# Reshaping a nanobody's interface, swap by swap

The target is an HTH hxlR-type domain-containing protein from Pseudomonadota.

Target sequence: MPVSPIAPLSQMMAEYSDPSQCPVRNVLDQLGDKWSVLIISALAHRPYRFGELKREISDISQRMLTQTLRDLQADGLIERTVFPTTPPSVEYKLSPMGHSFLVPLSAMVDWAFEHFPAIREARQEFAKAA

Starting nanobody, numbered sequentially: QVQLVESGGGLVQAGGSLRLSCAVSGRTSGIGAVGWFRQAPGKEREFVAGINLKDGITYVADSAKGRFTISRDNAKNSVYLQMDSLKPEDTALYYCAAIRLGLGADHWEAEIFRYWGQGTQVTVSS

Predicted complex (target, then binder):
């Protein structure tokens, strides 16, 4: 019988004796990356072309943007559409699964805005002791 | 913490107008979108109108197009819903909601919004 309606993360991780099969590890490998988060945040606004994403996330390299978009598409979080224009145009947008991620993403963004002042203070305090 | 306080609701005759206000206070840095939602008795909460604060673009639900206008006053940290040509079917509890993401046309769904006001009642008599 289940003994708790709330399963802690450690209990869930014990159920996946092969770490490569752990859903949390797999999702965090993709979505714990700042580039994935920034790309998904931009796509919440509208579909983007590659160059538009590159300009919006000015510190990402072209190689990193290419790889991150490929990985997000492979996970089914974004969709790539080729339009038959001259020359062909390519747009990226959130898939339905990618859209559903906006719920936890908005919570994480909100947490960051709420706590970054305290994090900055803690960093300053740690640097004094160093 | 972001706080939203709605005002301007009330009883109005069909064909009349109301202007709802949403005062946004607290840690407002990074708020990217503000929207109005409504819930009539026995119905689910539905999108009415929204504004993307990054680009100022507004979005209005089909049921309200041509009658409702959303606007903002950055100096007062406020968002307004001007409701004209009101109908009895507009009777509902109206909520202001906010999120720290910019939203486009396709993502105005209540479940992604993090901050909600307590609502202001709008009643349109026939």

Every structure and outcome below comes from computation, and none from measurement.

## Design 1

The swap p.Arg27Lys leaves predicted affinity about the same. In CDR1, Arg27 forms a salt bridge with target Glu114 and hydrogen-bonds to its backbone. The shorter lysine keeps the charge but makes no lasting contact, suggesting that this link contributes little. The starting nanobody remains the template.

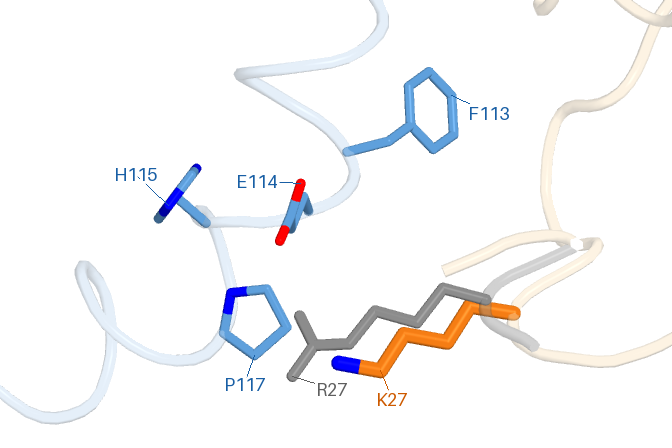
The p.Arg27Lys swap, old side chain gray and new orange, with target Phe113, Glu114 and His115 in blue. Only one of the repeated predictions is pictured each time, with dashes for its possible hydrogen bonds; only those that persist from model to model count as bonds in the text.

## Design 2

With p.Ile99Leu + p.Arg100Lys + p.Gly102Leu + p.Gly104Met, predicted affinity decreases. In the template's CDR3, Ile99 rests against target Ser106, while Arg100 meets target Val109 and Phe113 and forms salt bridges with Asp110 and Glu114. Both glycines adjoin target Ala44 and His45, Gly104 through backbone hydrogen bonds. The variant cannot be placed reliably; altered charge pairing or crowding could be responsible.

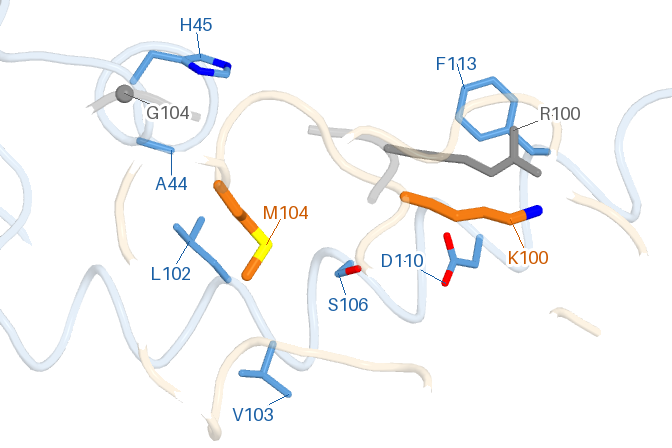
The p.Arg100Lys + p.Gly104Met swaps with target Ala44, His45, Asp110 and Phe113.

## Design 3

Combining p.Gly30Arg + p.Arg100Tyr gives a poorer predicted binder. Gly30 only grazes target Phe113, whereas Arg100 pairs with the target's acidic Asp110 and Glu114. Neutral tyrosine cannot supply those salt bridges, a plausible cost, although the variant's contacts are uncertain.

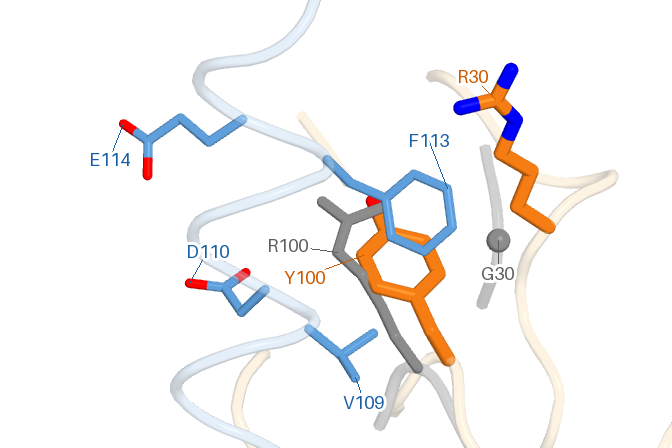
The p.Gly30Arg + p.Arg100Tyr swaps with target Val109, Asp110, Phe113 and Glu114.

## Design 4

The pair p.Asn52Asp + p.Glu111Gln is predicted to be tolerated, with no clear change. Both original residues make only marginal contact. Asp52 now hydrogen-bonds to target His45, and Gln111 leans on target Val103. These closer contacts bring no evident benefit, so the template stays.

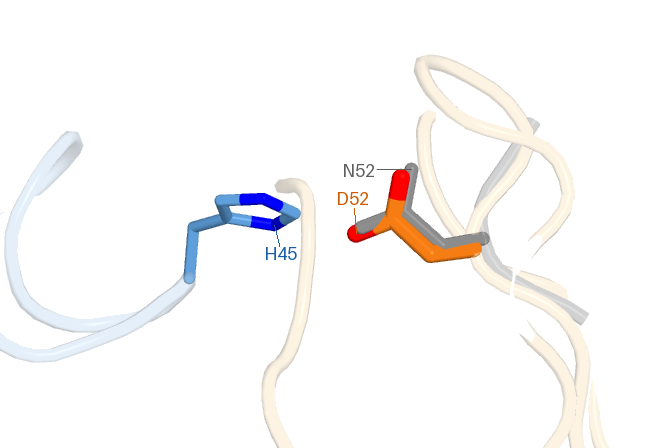
The p.Asn52Asp swap beside target His45.

## Design 5

Predicted affinity increases with p.Glu109Asp, which becomes the template. In CDR3, Glu109 lies against target His99 and hydrogen-bonds to it; aspartate, one carbon shorter, scarcely reaches it. Meanwhile, binder His107 gains contact with target Leu94. The shorter side chain may let the neighboring loop settle against this hydrophobic residue.

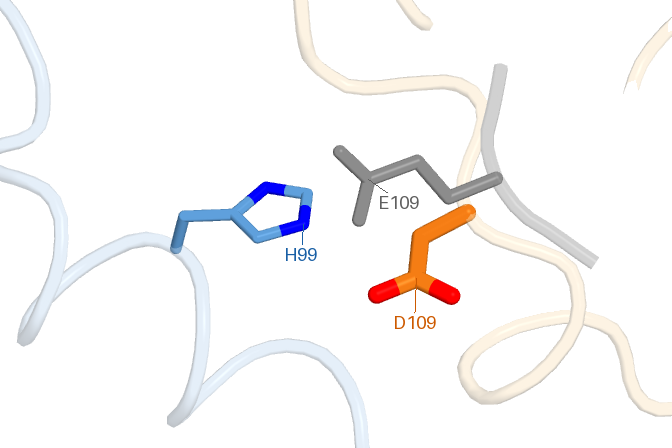
The p.Glu109Asp swap beside target His99.

## Design 6

The set p.Asp55Tyr + p.Arg100Gly + p.Asp106Ser + p.Tyr115Asp is predicted to be severely damaging. In the template, Asp55 hydrogen-bonds to target His45, Asp106 brushes target His99, and both Arg100 and Tyr115 engage target Asp110. No dependable arrangement emerges for the variant. Removing both partners of that acid while introducing a nearby negative charge is probably unfavorable.

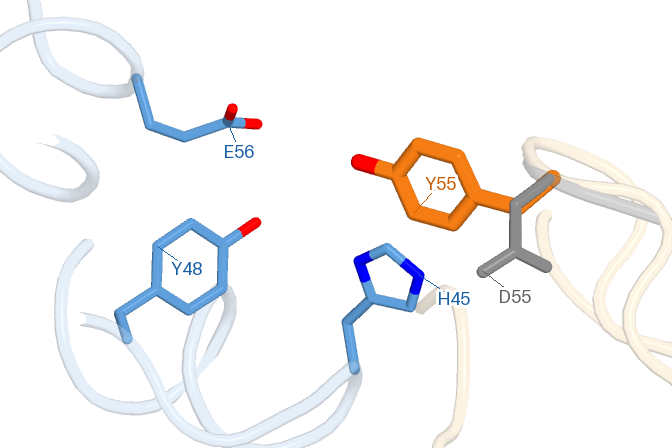
The p.Asp55Tyr swap, overlaid on the template's pose, with target His45, Tyr48 and Glu56.

## Design 7

Introducing p.Gly56Asp + p.Gly102Ala yields a better predicted binder, and both swaps carry forward. Position 56 in CDR2 has no persistent target contact before or after. Ala102, however, turns glycine's glancing contact into packing and a backbone-to-backbone hydrogen bond with target His45, which binder Lys54 now also touches. Alanine's methyl group may steady the loop, although neither swap is tested alone.

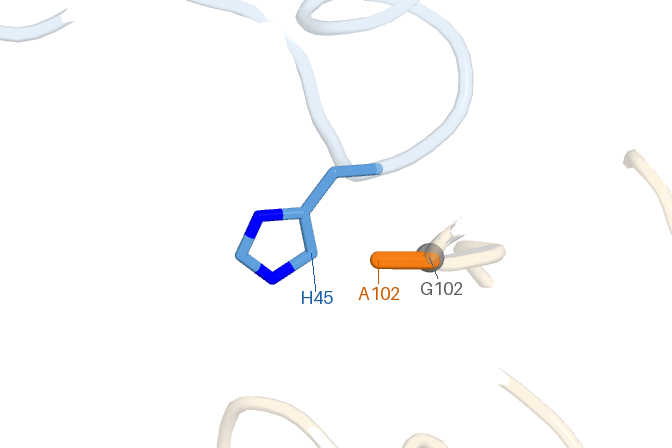
The p.Gly102Ala swap beside target His45.

## Design 8

Predicted affinity is much lower with p.Arg100Ile + p.Gly104His + p.Asp106Thr + p.Arg114Glu. The template's Arg100 pairs with target Asp110, Arg114 covers target Ser106 and Ala107, and Gly104 bonds to the backbone of target Ala44 and His45. Asp106 is peripheral. The variant's placement is unresolved, but losing positive charge near an acidic helix and enlarging a closely fitted glycine could both hurt.

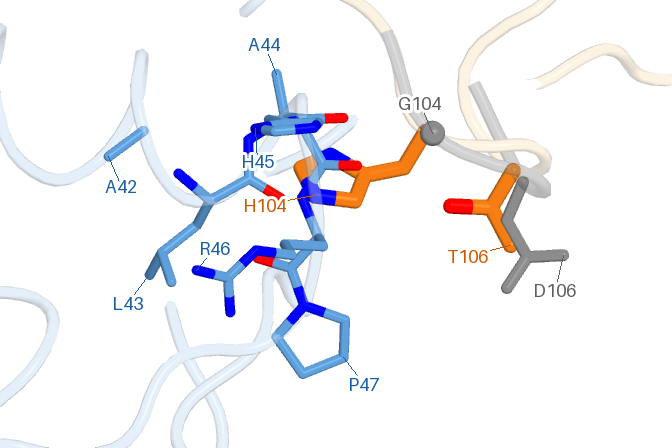
The p.Gly104His + p.Asp106Thr swaps, overlaid on the template's pose, with target Ala44, His45 and Arg46.

## Design 9

With p.Asn52Asp + p.Arg100Lys, predicted affinity decreases sharply. In this template, Asn52 hydrogen-bonds to target His45, while Arg100 engages target Asp110 and Phe113. The new contacts cannot be assigned. Because Asp52 is tolerated in design 4, albeit in another background, suspicion falls on lysine, which lacks arginine's flat guanidinium group and its array of hydrogen-bond donors.

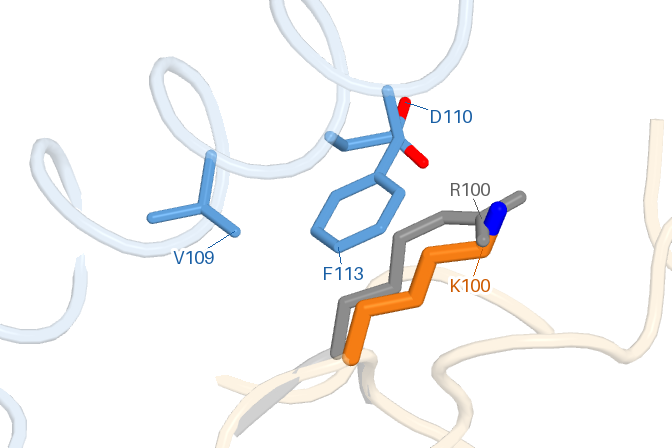
The p.Arg100Lys swap, overlaid on the template's pose, with target Val109, Asp110 and Phe113.

## Design 10

On its own, p.Asp55Met produces a poorer predicted binder. In CDR2, Asp55 hydrogen-bonds to target His45, whereas methionine merely rests against the ring. Nonpolar contact appears to be an inadequate substitute for the polar interaction.

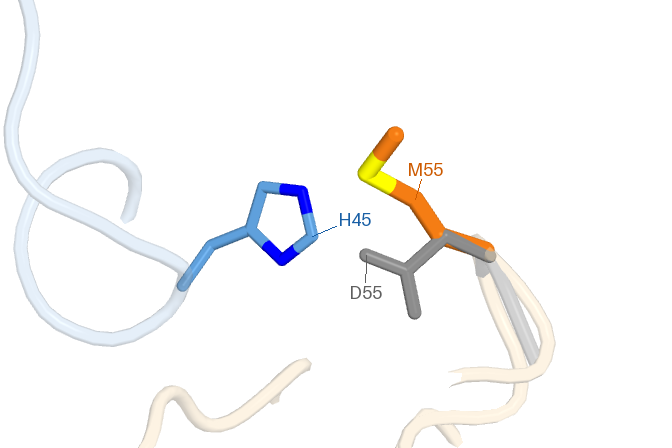
The p.Asp55Met swap beside target His45.

## Design 11

Predicted affinity is essentially unchanged by p.Asp106Ser + p.Tyr115His, so the template stands. Binder His115 preserves tyrosine's hydrogen bond and packing with target Asp110, suggesting that another polar ring can serve. Position 106 shifts its faint contact from target His99 to Ala44.

Elsewhere, binder Arg27 gains packing against target Glu114. Lys54 and Asp55 lose their interactions with target His45, and Gly104 loses its bond to target Ala44, without an evident net penalty.

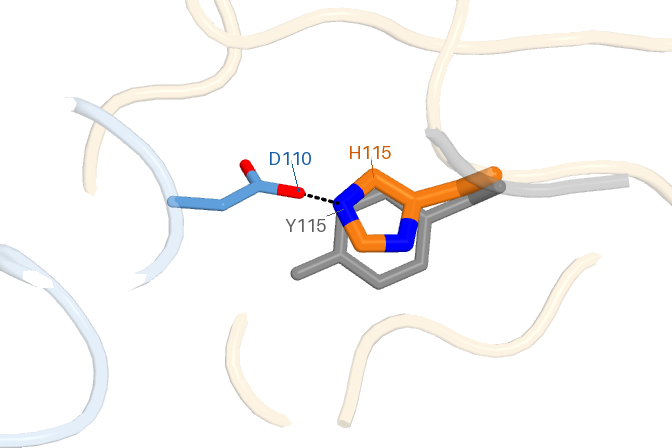
The p.Tyr115His swap beside target Asp110.

## Design 12

The swap p.Ile99Val is predicted to be advantageous and joins the template. Ile99 sits against target Ser106, which the smaller valine only skims. The contacts do not explain the gain.

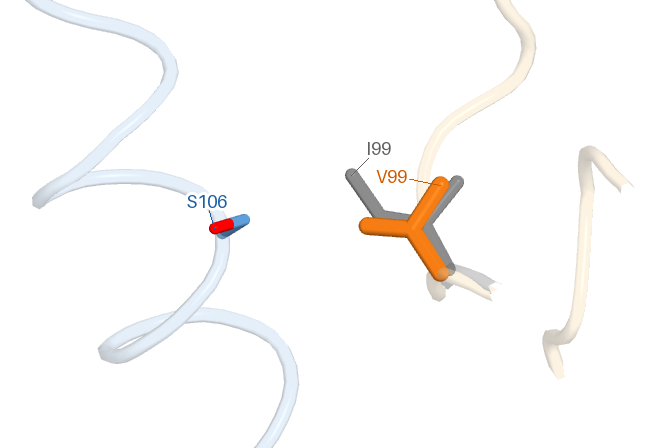
The p.Ile99Val swap beside target Ser106.

## Design 13

Predicted affinity is lower after p.Asp106Thr. Both residues make only slight contact with target His99, so the interface offers no clear reason. Threonine's branching near the backbone might suit this stretch of CDR3 poorly.

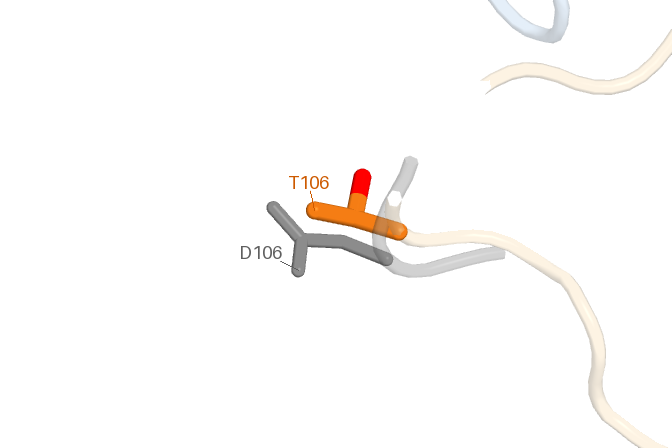
The p.Asp106Thr swap, with no target residue near enough to draw.

## Design 14

The pair p.Gly30Lys + p.Leu103Arg makes a far poorer predicted binder. Gly30 lightly touches target Phe113, as Leu103 does target Ala44 and His45. The variant has no trustworthy placement, leaving the cause open. Long, positively charged side chains may be hard to accommodate at one or both sites.

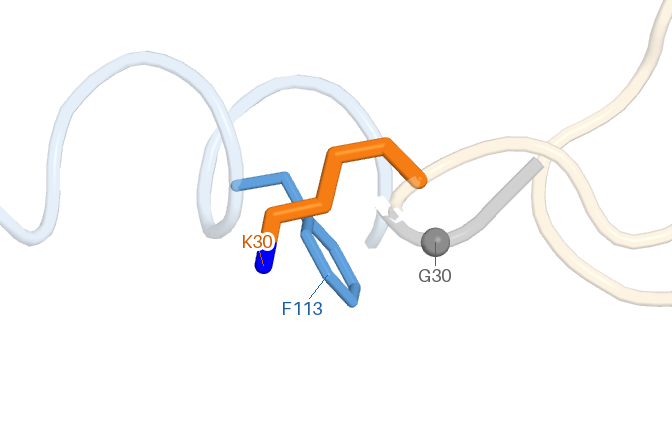
The p.Gly30Lys swap, overlaid on the template's pose, with target Phe113.

## Design 15

Together, p.Asp55Gln + p.Arg100Ile + p.Asp106Gln + p.His107Thr greatly decrease predicted affinity. The template's His107 nestles among target Ala44, Leu94, His99 and Leu102, hydrogen-bonding to His99. Threonine would probably fill this space less well. The swaps also remove Arg100's charge and replace Asp55, a partner of target His45, along with peripheral Asp106. With the new geometry uncertain, their effects cannot be separated.

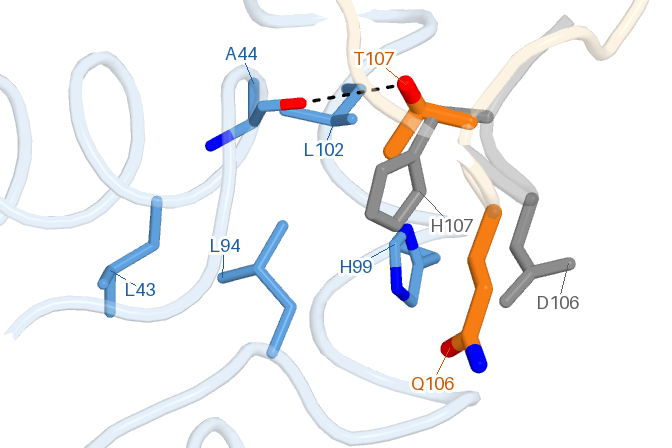
The p.Asp106Gln + p.His107Thr swaps with target Ala44, Leu94, His99 and Leu102.

## Design 16

Predicted affinity is higher with p.Ser29Ile + p.Ala105Pro + p.Asp106Gly + p.His107Tyr, and all four enter the template. Tyr107 retains histidine's packing against target Ala44, Leu94, His99 and Leu102, but loses the hydrogen bond. Position 29 still grazes target Phe113, position 106 still grazes target His99, and position 105 remains without a stable contact.

The larger ring may suit this mostly hydrophobic patch, while proline and glycine may favor a useful turn. No single swap can take the credit.

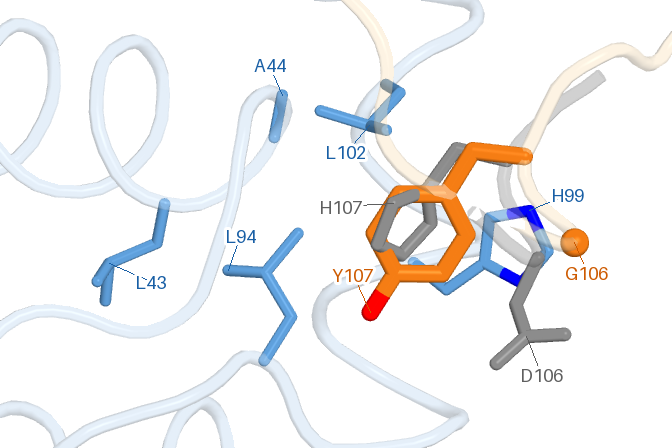
The p.Asp106Gly + p.His107Tyr swaps with target Ala44, Leu94, His99 and Leu102.

## Design 17

The single swap p.Arg114Trp is predicted to be highly damaging. Binder Arg114 hydrogen-bonds to target Ser106 and lies along Ser106, Ala107 and Asp110. The variant cannot be positioned with confidence. A rigid, neutral indole probably fits this surface less well than a flexible, positively charged arginine.

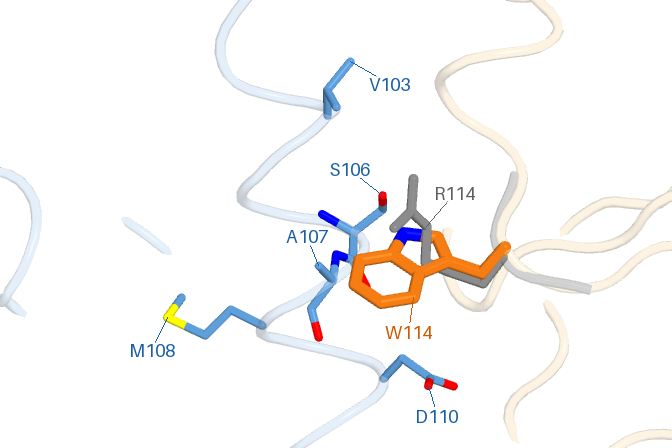
The p.Arg114Trp swap, overlaid on the template's pose, with target Ser106, Ala107 and Asp110.

## What this target wants from a binder

Design 16 is the best overall, a far better predicted binder than the start, with a confidently modelled interface. It carries p.Ser29Ile + p.Gly56Asp + p.Ile99Val + p.Gly102Ala + p.Ala105Pro + p.Asp106Gly + p.His107Tyr + p.Glu109Asp.

Final sequence: QVQLVESGGGLVQAGGSLRLSCAVSGRTIGIGAVGWFRQAPGKEREFVAGINLKDDITYVADSAKGRFTISRDNAKNSVYLQMDSLKPEDTALYYCAAVRLALGPGYWDAEIFRYWGQGTQVTVSS

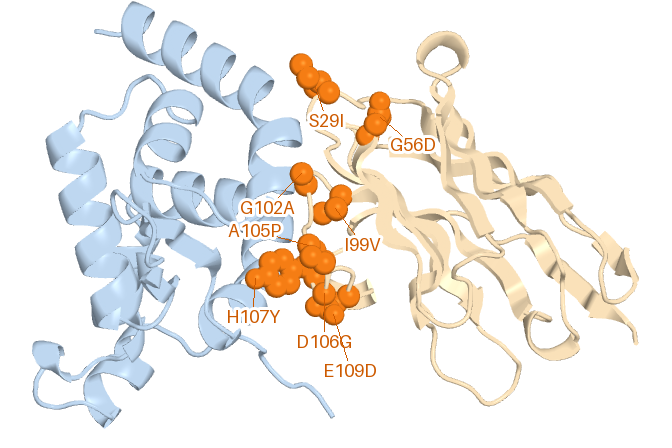
The final complex, target pale blue and binder pale orange, with side chains that differ from the start as orange spheres.

The predictions favor an interface carried mainly by CDR3. Along the target helix bearing Ser106, Asp110 and Glu114, they favor arginines at binder positions 100 and 114 and a hydrogen-bonding ring at 115. Binder Leu101 and Ile112, never varied, add packing.

The target patch around Leu94 and Leu102 appears to suit an aromatic ring at binder position 107. Aspartate is preferred to glutamate at 109, where it hydrogen-bonds to target His99 in the final model, and valine to isoleucine at 99. Around target His45, the favored arrangement combines Asp55's hydrogen bond with backbone bonds from small residues at 102 and 104, while Lys54 pairs with target Glu56.

The predictions argue against binder Met55, Thr106 and Trp114, each tested alone, and against Lys30 combined with Arg103. They also discourage bulky residues at 102 and 104 and any tested replacement of Arg100, even lysine, although that evidence comes entirely from combined swaps.